The target is a predicted lactoylglutathione lyase from bacteria.

Target sequence: MQLGAFSISLSVKDLKASQSFYEALGFITMGDYSDQGWMMLKNGDTIIGLFKGMFEGNMLTFNPGWDQNAQNLDDFDDVRVIQNHLKKAGIELSEEADPDSKGPAHITLKDPDGNVILIDQHRS

Starting antibody Fv, numbered sequentially along each chain: VH: QVQLVQSGAEVKKPGASVKVSCKAFGYSSIMAFVHWVRQAPGQGLEWVGWIFSLNGKTNYAQKFQGRVTMTRDTSISTAYMELSRLRSDDTAVYYCARLDYFPILSPIWGQGTMVTVSS VL: DIQMTQSPSSVSASVGDRVTIACRASESIDSALNWYQQRPGKAPQLLIYAASRLASGVPSRFSGSGSGTDFTLTINSLQPEDFATYYCQQTYDSPSTFGGGTKLEIK

Predicted starting complex, target first:
């Protein structure tokens, strides 16, 4: 089962302090939208989003059908296929995609410790 | 490939309200900010506000506080901007622009919606 | 609010020329600056983000530089399709603000 591209969305209290911290770890700020309360940082293929005041806790984000440069993969597992597999495995979803839909869709779930996982398919 | 399609032009009287829609086709992320930007005839660009698709959180420019409401319906990939108590200086083209958190892509702009407010 | 001042307000140039457009912020915005191109009757299109990063699909004749308060958009070897109005936008602090625009006319 392929989940696609990965990033982590971090809930932070101070965008500039967190930006400085991750830049010291060798991250480069790729998008600075601090007027909206967020930034995107990258170190090689590692992607971190910093968000202030947008949501509680941290979130693991996967993008079926994309590589780490948001380029379409030739083959991928559609989010509705992933959803069906998870439900058959007894995993309860927080938000479900319409199984009869096609193209972009998302699902959300929590791991056993309450960490939020977003599986967000951007493509057909 | 990816398009934002806005609702058609509107002609309104002072004091009325207008609601402009912005529907995404081909690509839609829940981790997206939908911005609204307006441009009065012959003038520059003015930011109105944004809505975050994931949870509906909004942020409005101060001059529109109390008159603008932004909403979205994620099931149909559509964002809305409603502007109330219209006045003649609200005459402008209203654009939606979609910016996704990851990856940083060029913002995708709608075609614009002309809103004309006249007596 | 952070004020963005563009200069010049208009410029006439010939195909093949090098054109520079300046944008000054009223306070430091680090590198949180975008440049847009807007052709008549069309929506704006992003050229440069984070002061100097070229947006996808934008020709390499466009470049951006600067940080803090002073920023520059440069167009090397001007082409006929570059006839447009150019806007800077700060994304550092709310409300986001745009410069007044620079109209580029091709002789």
């Amino acid at each position: 089962m392929q989940l696609g591209a990965f990033s982590i969305s971090l809930s932070v209290k101070d965008l500039k302090a967190s930006q400085s911290f991750y830049e010291a770890l060798g991250f480069i700020t790729m998008g600075d939208y601090s007027d909206q309360g967020w930034m995107m940082l990258k170190n090689g293929d590692t992607i971190i989003g910093l968000f202030k005041g947008m949501f509680e806790g941290n979130m693991l984000t996967f993008n079926p059908g994309w590589d780490q440069n948001a380029q379409n993969l030739d083959d991928f597992d559609d989010v509705r296929v992933i959803q069906n597999h998870l439900k058959k495995a007894g995993i309860e979803l927080s938000e479900e995609a319409d199984p009869d839909s096609k193209g972009p869709a998302h699902i959300t779930l929590k791991d056993p410790d309450g960490n939020v996982i977003l599986i967000d398919q951007h493509r057909s | 490939q990816v398009q934002l399609v806005q609702s058609g032009a509107e002609v309104k009287k002072p004091g009325a309200s207008v609601k402009v829609s912005c529907k995404a086709f081909g690509y839609s992320s829940i981790m997206a900010f939908v911005h609204w930007v307006r441009q009065a005839p012959g003038q520059g660009l003015e930011w109105v506000g944004w809505i975050f698709s994931l949870n509906g959180k909004t942020n409005y420019a101060q001059k529109f506080q109390g008159r603008v409401t932004m909403t979205r319906d994620t099931s149909i990939s559509t964002a809305y901007m409603e502007l109330s108590r219209l006045r003649s200086d609200d005459t402008a083209v209203y654009y939606c622009a979609r910016l996704d958190y990851f990856p940083i892509l060029s913002p995708i702009w709608g075609q614009g919606t002309m809103v004309t407010v006249s007596s | 609010d952070i004020q963005m001042t563009q200069s010049p307000s208009s410029v006439s140039a010939s195909v093949g020329d090098r054109v520079t457009i300046a944008c000054r912020a009223s306070e430091s915005i680090d590198s949180a600056l975008n440049w847009y191109q807007q052709r008549p009757g069309k929506a704006p299109q992003l050229l440069i983000y984070a002061a100097s990063r070229l947006a996808s699909g934008v020709p390499s004749r466009f470049s951006g530089s600067g940080s803090g308060t002073d920023f520059t958009l440069t167009i090397n070897s001007l082409q006929p399709e570059d006839f447009a109005t150019y806007y800077c936008q700060q994304t550092y602090d709310s409300p986001s603000t745009f410069g007044g625009g620079t109209k580029l006319e091709i002789k």

All structures and binding changes described here are computed predictions, not measurements.

## Mutant 1

Heavy-chain L99Y/P107I appears to greatly improve predicted binding. In CDR-H3, Leu99 rests against target Tyr33 and Trp38, whereas the new tyrosine lies against Tyr33 alone. Heavy-chain Pro107 has no stable contact, and isoleucine just reaches the same target tyrosine. Pairing two aromatic rings may suit this spot, though neither replacement is tested alone. Both are carried forward into the parent sequence, the best design so far, on which the next mutant is built.

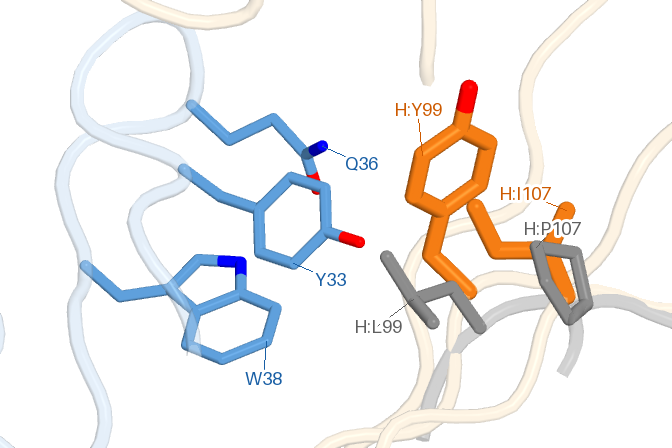
Heavy-chain L99Y/P107I with target Tyr33, Gln36 and Trp38, showing old side chains in gray, new ones in orange and target residues in blue. Dashes in these pictures mark polar contacts in a single prediction; some don't hold up in repeat predictions, and the text doesn't count them.

## Mutant 2

Heavy-chain K57V/light-chain R53Y, within the binding region, strongly disfavors binding in the model. Lys57 in CDR-H2 hydrogen-bonds to the backbone of target Gly53 and leans on target Met54, and valine does neither. In CDR-L2, tyrosine keeps Arg53's contact with target Met30 but loses its hydrogen bond to the target Thr29 backbone. Removing two long, flexible donors plausibly explains the drop.

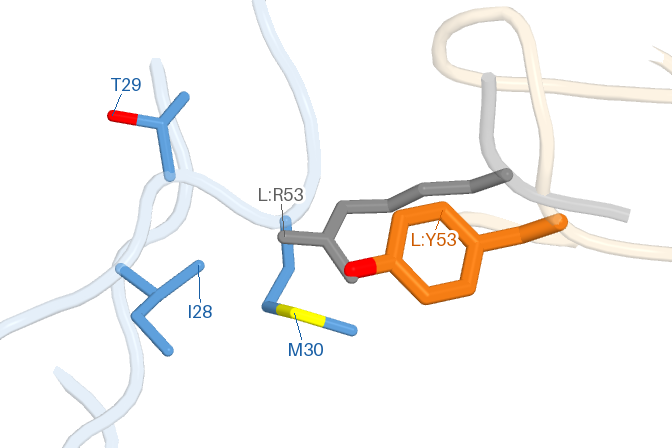
Light-chain R53Y with target Ile28, Thr29 and Met30.

## Mutant 3

Should the binder carry heavy-chain I30V/light-chain R53K, its affinity is expected to fall. Valine in CDR-H1 meets target His106 and Leu118, as isoleucine does. Lysine retains the arginine's charge and its contact with target Met30, but not the bond to the target Thr29 backbone. Positive charge alone may therefore be insufficient here, although the smaller valine could also contribute.

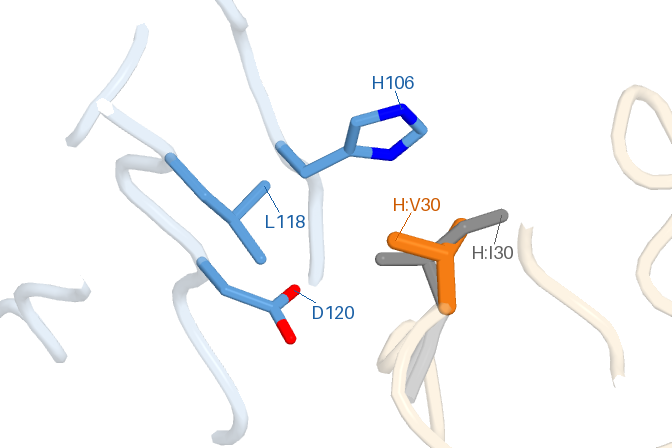
Heavy-chain I30V with target His106, Leu118 and Asp120.

## Mutant 4

Heavy-chain L105F/light-chain T91Q appears to severely impair modelled binding. Leu105 in CDR-H3 lies against target Met30, Gly31, Trp38 and Met40, while phenylalanine finds no lasting contact. In CDR-L3, glutamine preserves the backbone pairing with target Ser34 and Asp35. However, it gives up Thr91's bond to the target Asp32 backbone and its contact with target Tyr33, turning to Asp35 instead. Either larger side chain may fit poorly.

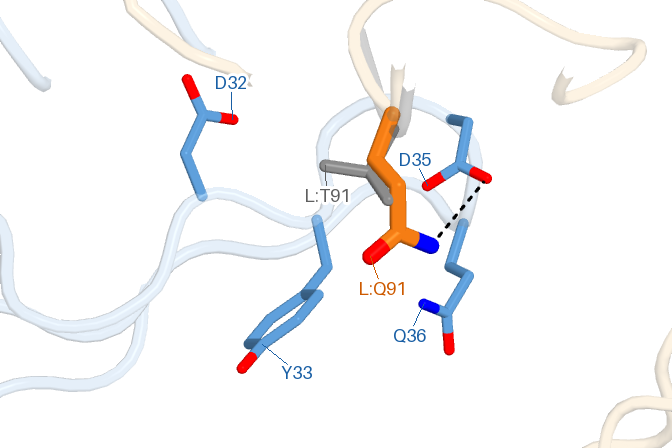
Light-chain T91Q with target Asp32, Tyr33, Asp35 and Gln36.

## Mutant 5

Within the binding region, heavy-chain H35T/L105A is predicted to favor binding. Threonine in CDR-H1 keeps the histidine's hydrogen bond to target Gln36 with less bulk, and alanine gives up all of the leucine's target contacts. Meanwhile heavy-chain Tyr99 reaches target Gln36, and heavy-chain Tyr101 gains packing and a hydrogen bond with target Ser7. The smaller residues may let these tyrosines settle more closely. Both replacements join the parent sequence.

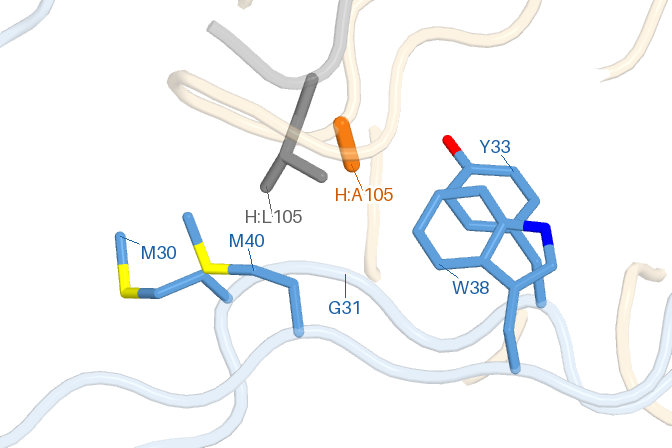
Heavy-chain L105A with target Met30, Gly31, Trp38 and Met40.

## Mutant 6

With light-chain R53Q/T91L, computed affinity falls sharply. Glutamine loses the arginine's contact with target Met30. Leucine touches target Tyr33 and Asp35 but has no hydroxyl to bond with the target Asp32 backbone. Hydrogen bonds from light-chain Asn34 to target Tyr33 and between the backbones of light-chain Tyr92 and target Asp35 also disappear, suggesting that the small, polar threonine supports a wider network.

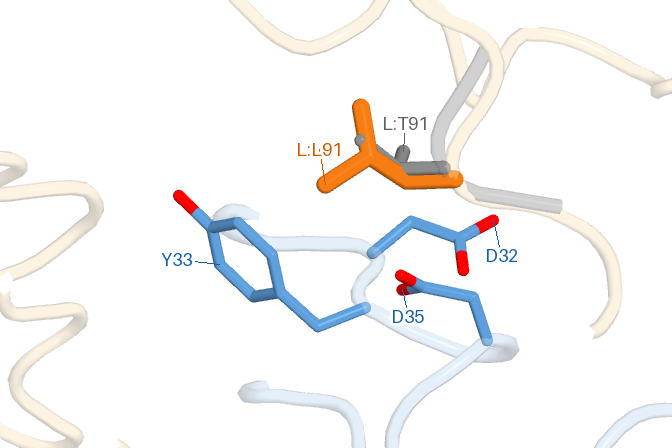
Light-chain T91L with target Asp32, Tyr33 and Asp35.

## Mutant 7

Light-chain N34Y/R53L appears to greatly impair predicted binding. Asn34 in CDR-L1 hydrogen-bonds to target Tyr33, whereas tyrosine presses against that residue and bonds to the target Asp32 backbone. Leucine, like arginine, contacts target Met30. Light-chain Tyr92 and Ser96 both lose hydrogen bonds to target Asp35, so the added ring may displace this target loop, though the lost arginine could matter too.

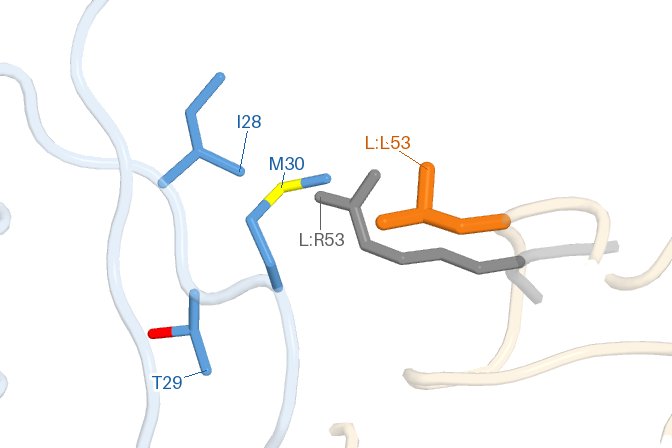
Light-chain R53L with target Ile28, Thr29 and Met30.

## Mutant 8

Heavy-chain I107M/light-chain R53F disfavors binding in the model. Isoleucine sits against target Tyr33, which the more flexible methionine only grazes. Phenylalanine maintains the arginine's contact with target Met30, and the hydrogen bond to target Gln36 passes from heavy-chain Thr35 to heavy-chain Tyr99. Looser packing or the loss of a positive charge near an acidic stretch of the target could be responsible.

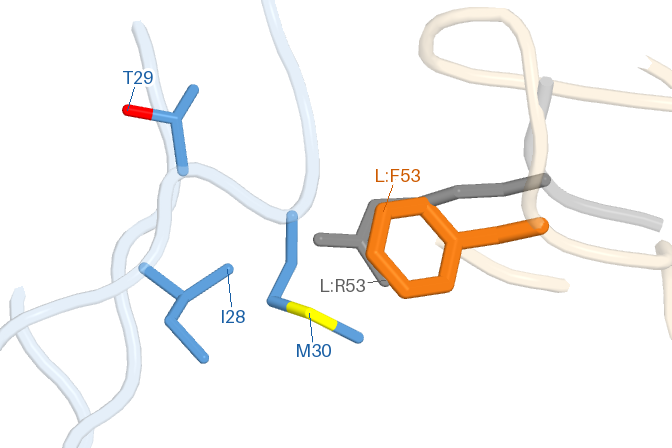
Light-chain R53F with target Ile28, Thr29 and Met30.

## Mutant 9

Should the binder carry heavy-chain P103L/light-chain S96A, its affinity is expected to hold roughly steady. Pro103 in CDR-H3 meets target Trp66 and Ala70, while leucine only brushes Ala70. Alanine in CDR-L3 stays against target Asp35 without serine's hydrogen bond. New bonds from heavy-chain Trp50 and light-chain Ser94 to that aspartate's backbone may compensate. The parent sequence is unchanged.

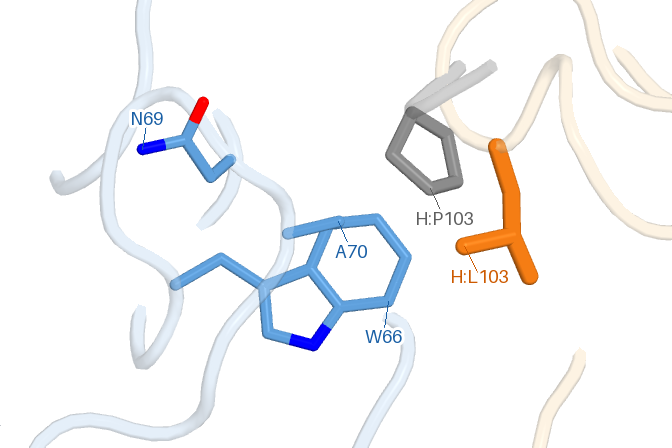
Heavy-chain P103L with target Trp66, Asn69 and Ala70.

## Mutant 10

Heavy-chain M31L/light-chain R53L appears to impair computed binding. Met31 in CDR-H1 spans a hydrophobic patch formed by target Phe51, Met59 and Leu118, and the shorter, branched leucine misses Phe51. The light-chain leucine again keeps the contact with target Met30 while removing the charge. Methionine's reach may matter, but its effect cannot be separated from the arginine's.

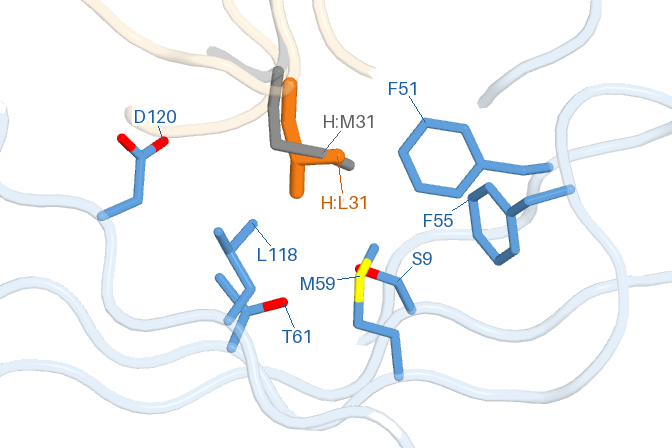
Heavy-chain M31L with target Phe51, Met59, Leu118 and their neighbors.

## Mutant 11

Heavy-chain Y27F/F102M, within the binding region, favors predicted binding. Tyr27 in CDR-H1 rests on target Trp66 and His122, while phenylalanine only skims target Pro104 and His122. In CDR-H3, methionine keeps Phe102's contacts with target Trp66 and Ala70 but drops those with Ala5, Ile47, Asn63 and Gln68.

The benefit may come from neighbors rearranging around the slimmer side chains. Heavy-chain Ser28 takes over from Ser29 in bonding to target Asp120 and also meets target His122, which gains a hydrogen bond from heavy-chain Arg98. Both replacements enter the parent sequence.

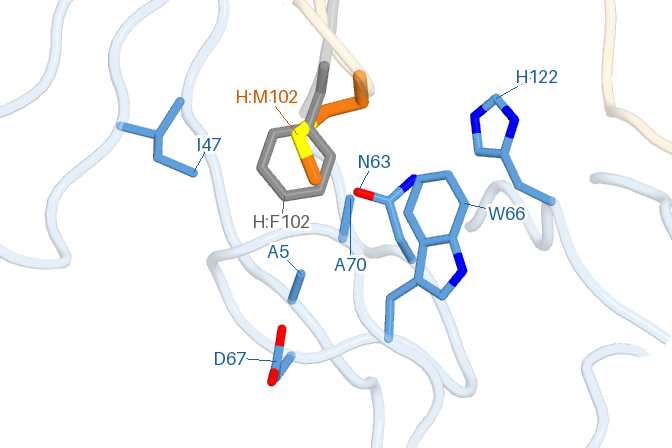
Heavy-chain F102M with target Ala5, Ile47, Asn63, Trp66 and Ala70.

## Mutant 12

If the binder carries heavy-chain I104K/light-chain S94K, its modelled affinity falls steeply. Ile104 in CDR-H3 nestles among target Gly31, Tyr33, Trp38 and Met40. Lysine leaves this patch and makes only glancing contact with target Asn69, Ala70 and Gln71. Light-chain position 94 is at the fringe of target Asp35 either way, so the likelier cause is placing a charge at a largely nonpolar site.

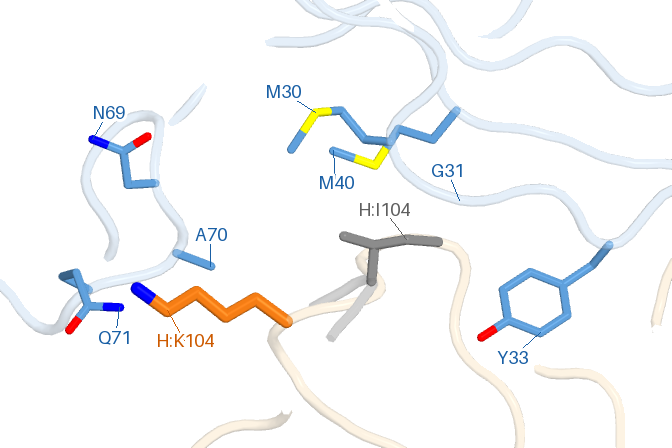
Heavy-chain I104K with target Gly31, Tyr33, Met40, Asn69, Ala70 and Gln71.

## Mutant 13

Light-chain A32N/S96K appears to severely impair predicted binding. In the parent sequence, Ala32 in CDR-L1 touches target Asp32, and Ser96 in CDR-L3 hydrogen-bonds to target Asp35. The mutant cannot be placed reliably on the target, so there are no new contacts to explain the result. Crowding by the larger side chains is one possibility.

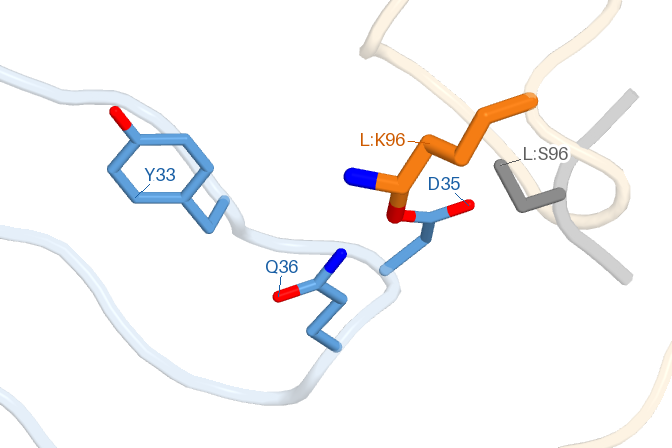
Light-chain S96K with target Tyr33, Asp35 and Gln36.

## Mutant 14

Heavy-chain F33V/P103H has an essentially neutral influence on computed binding. Phe33 in CDR-H1 covers target Gln36, Trp38, Phe51 and Met54, of which valine reaches only Gln36. Histidine takes proline's place against target Trp66. New contacts from heavy-chain Phe52 and Leu54 to target Phe55 may offset the missing ring. Neither replacement is kept.

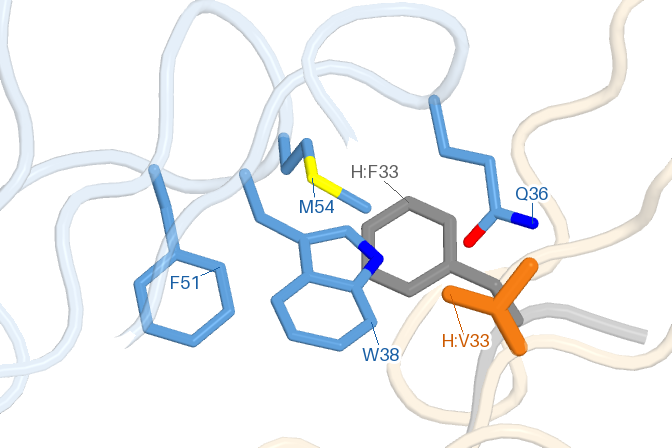
Heavy-chain F33V with target Gln36, Trp38, Phe51 and Met54.

## Mutant 15

Should the binder carry heavy-chain I30V/P103L, its predicted affinity stays about level. Valine retains isoleucine's contacts with target His106 and Leu118 and adds Asp120, while leucine meets target Trp66 as proline does. Both sites seem to accept other nonpolar side chains. This points toward light-chain R53K as the liability in mutant 3, although the background differs. The parent sequence stays as it is.

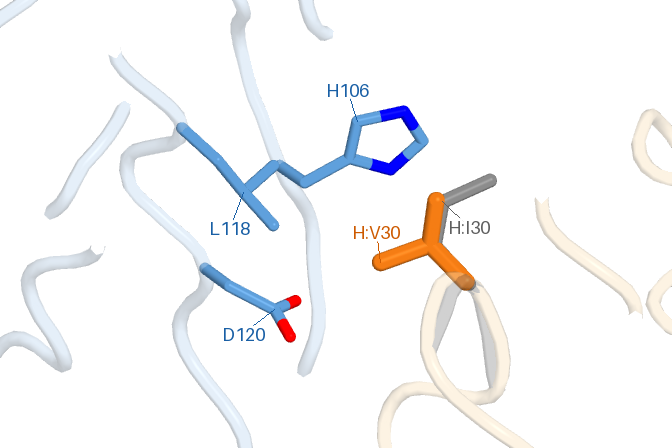
Heavy-chain I30V with target His106, Leu118 and Asp120.

## Mutant 16

Heavy-chain N55D/light-chain N34M appears to greatly impair modelled binding. Asn55 in CDR-H2 hydrogen-bonds to the backbone of target Met54, whereas aspartate, which lacks the amide donor, hardly reaches that residue. Methionine exchanges the light-chain asparagine's bond to target Tyr33 for simple packing. Either lost bond could underlie the drop, and neither replacement is kept.

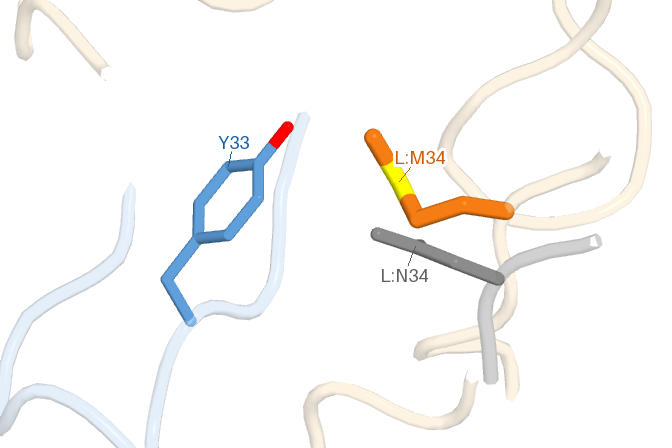
Light-chain N34M with target Tyr33.

## Final design

The best design is mutant 11, which carries heavy-chain Y27F/H35T/L99Y/F102M/L105A/P107I with the original light chain. Its interface is modelled with confidence, and it is predicted to bind far better than the starting Fv.

Final sequence: VH: QVQLVQSGAEVKKPGASVKVSCKAFGFSSIMAFVTWVRQAPGQGLEWVGWIFSLNGKTNYAQKFQGRVTMTRDTSISTAYMELSRLRSDDTAVYYCARYDYMPIASIIWGQGTMVTVSS VL: DIQMTQSPSSVSASVGDRVTIACRASESIDSALNWYQQRPGKAPQLLIYAASRLASGVPSRFSGSGSGTDFTLTINSLQPEDFATYYCQQTYDSPSTFGGGTKLEIK

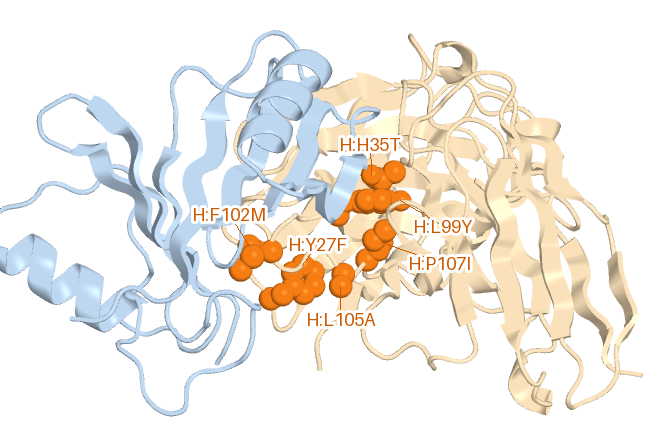
The final complex, with the target in pale blue, the binder in pale orange and side chains that differ from the start as orange spheres.

## What the predictions favor

Along target residues Asp32 to Asp35, the predictions favor compact light-chain side chains: Ala32 for close packing, and Asn34 and Thr91 for hydrogen bonds. Light-chain position 96 accepts serine or alanine. Every mutant that enlarges one of these residues is predicted to bind far worse. Light-chain Arg53 beside target Met30 is also worth keeping, as are heavy-chain Asn55 and Lys57 beside target Met54. Since all replacements come in pairs, these individual preferences are inferences.

In the heavy chain, the predictions favor aromatic and nonpolar packing: Tyr99 against target Tyr33, introduced together with Ile107, then Tyr101 and Ile104 over target Trp38 and Met40, and Met31 across target Phe51, Met59 and Leu118. More bulk is not always preferred, since the heavy-chain pairs Thr35 with Ala105 and Phe27 with Met102 improve predicted binding while making fewer contacts themselves. Heavy-chain positions 30, 33 and 103 tolerate some variation. The changes to avoid are crowding the target's Asp32 to Asp35 stretch, removing the side chains that bond to its backbone there or near target Met54, and putting a charge at heavy-chain position 104.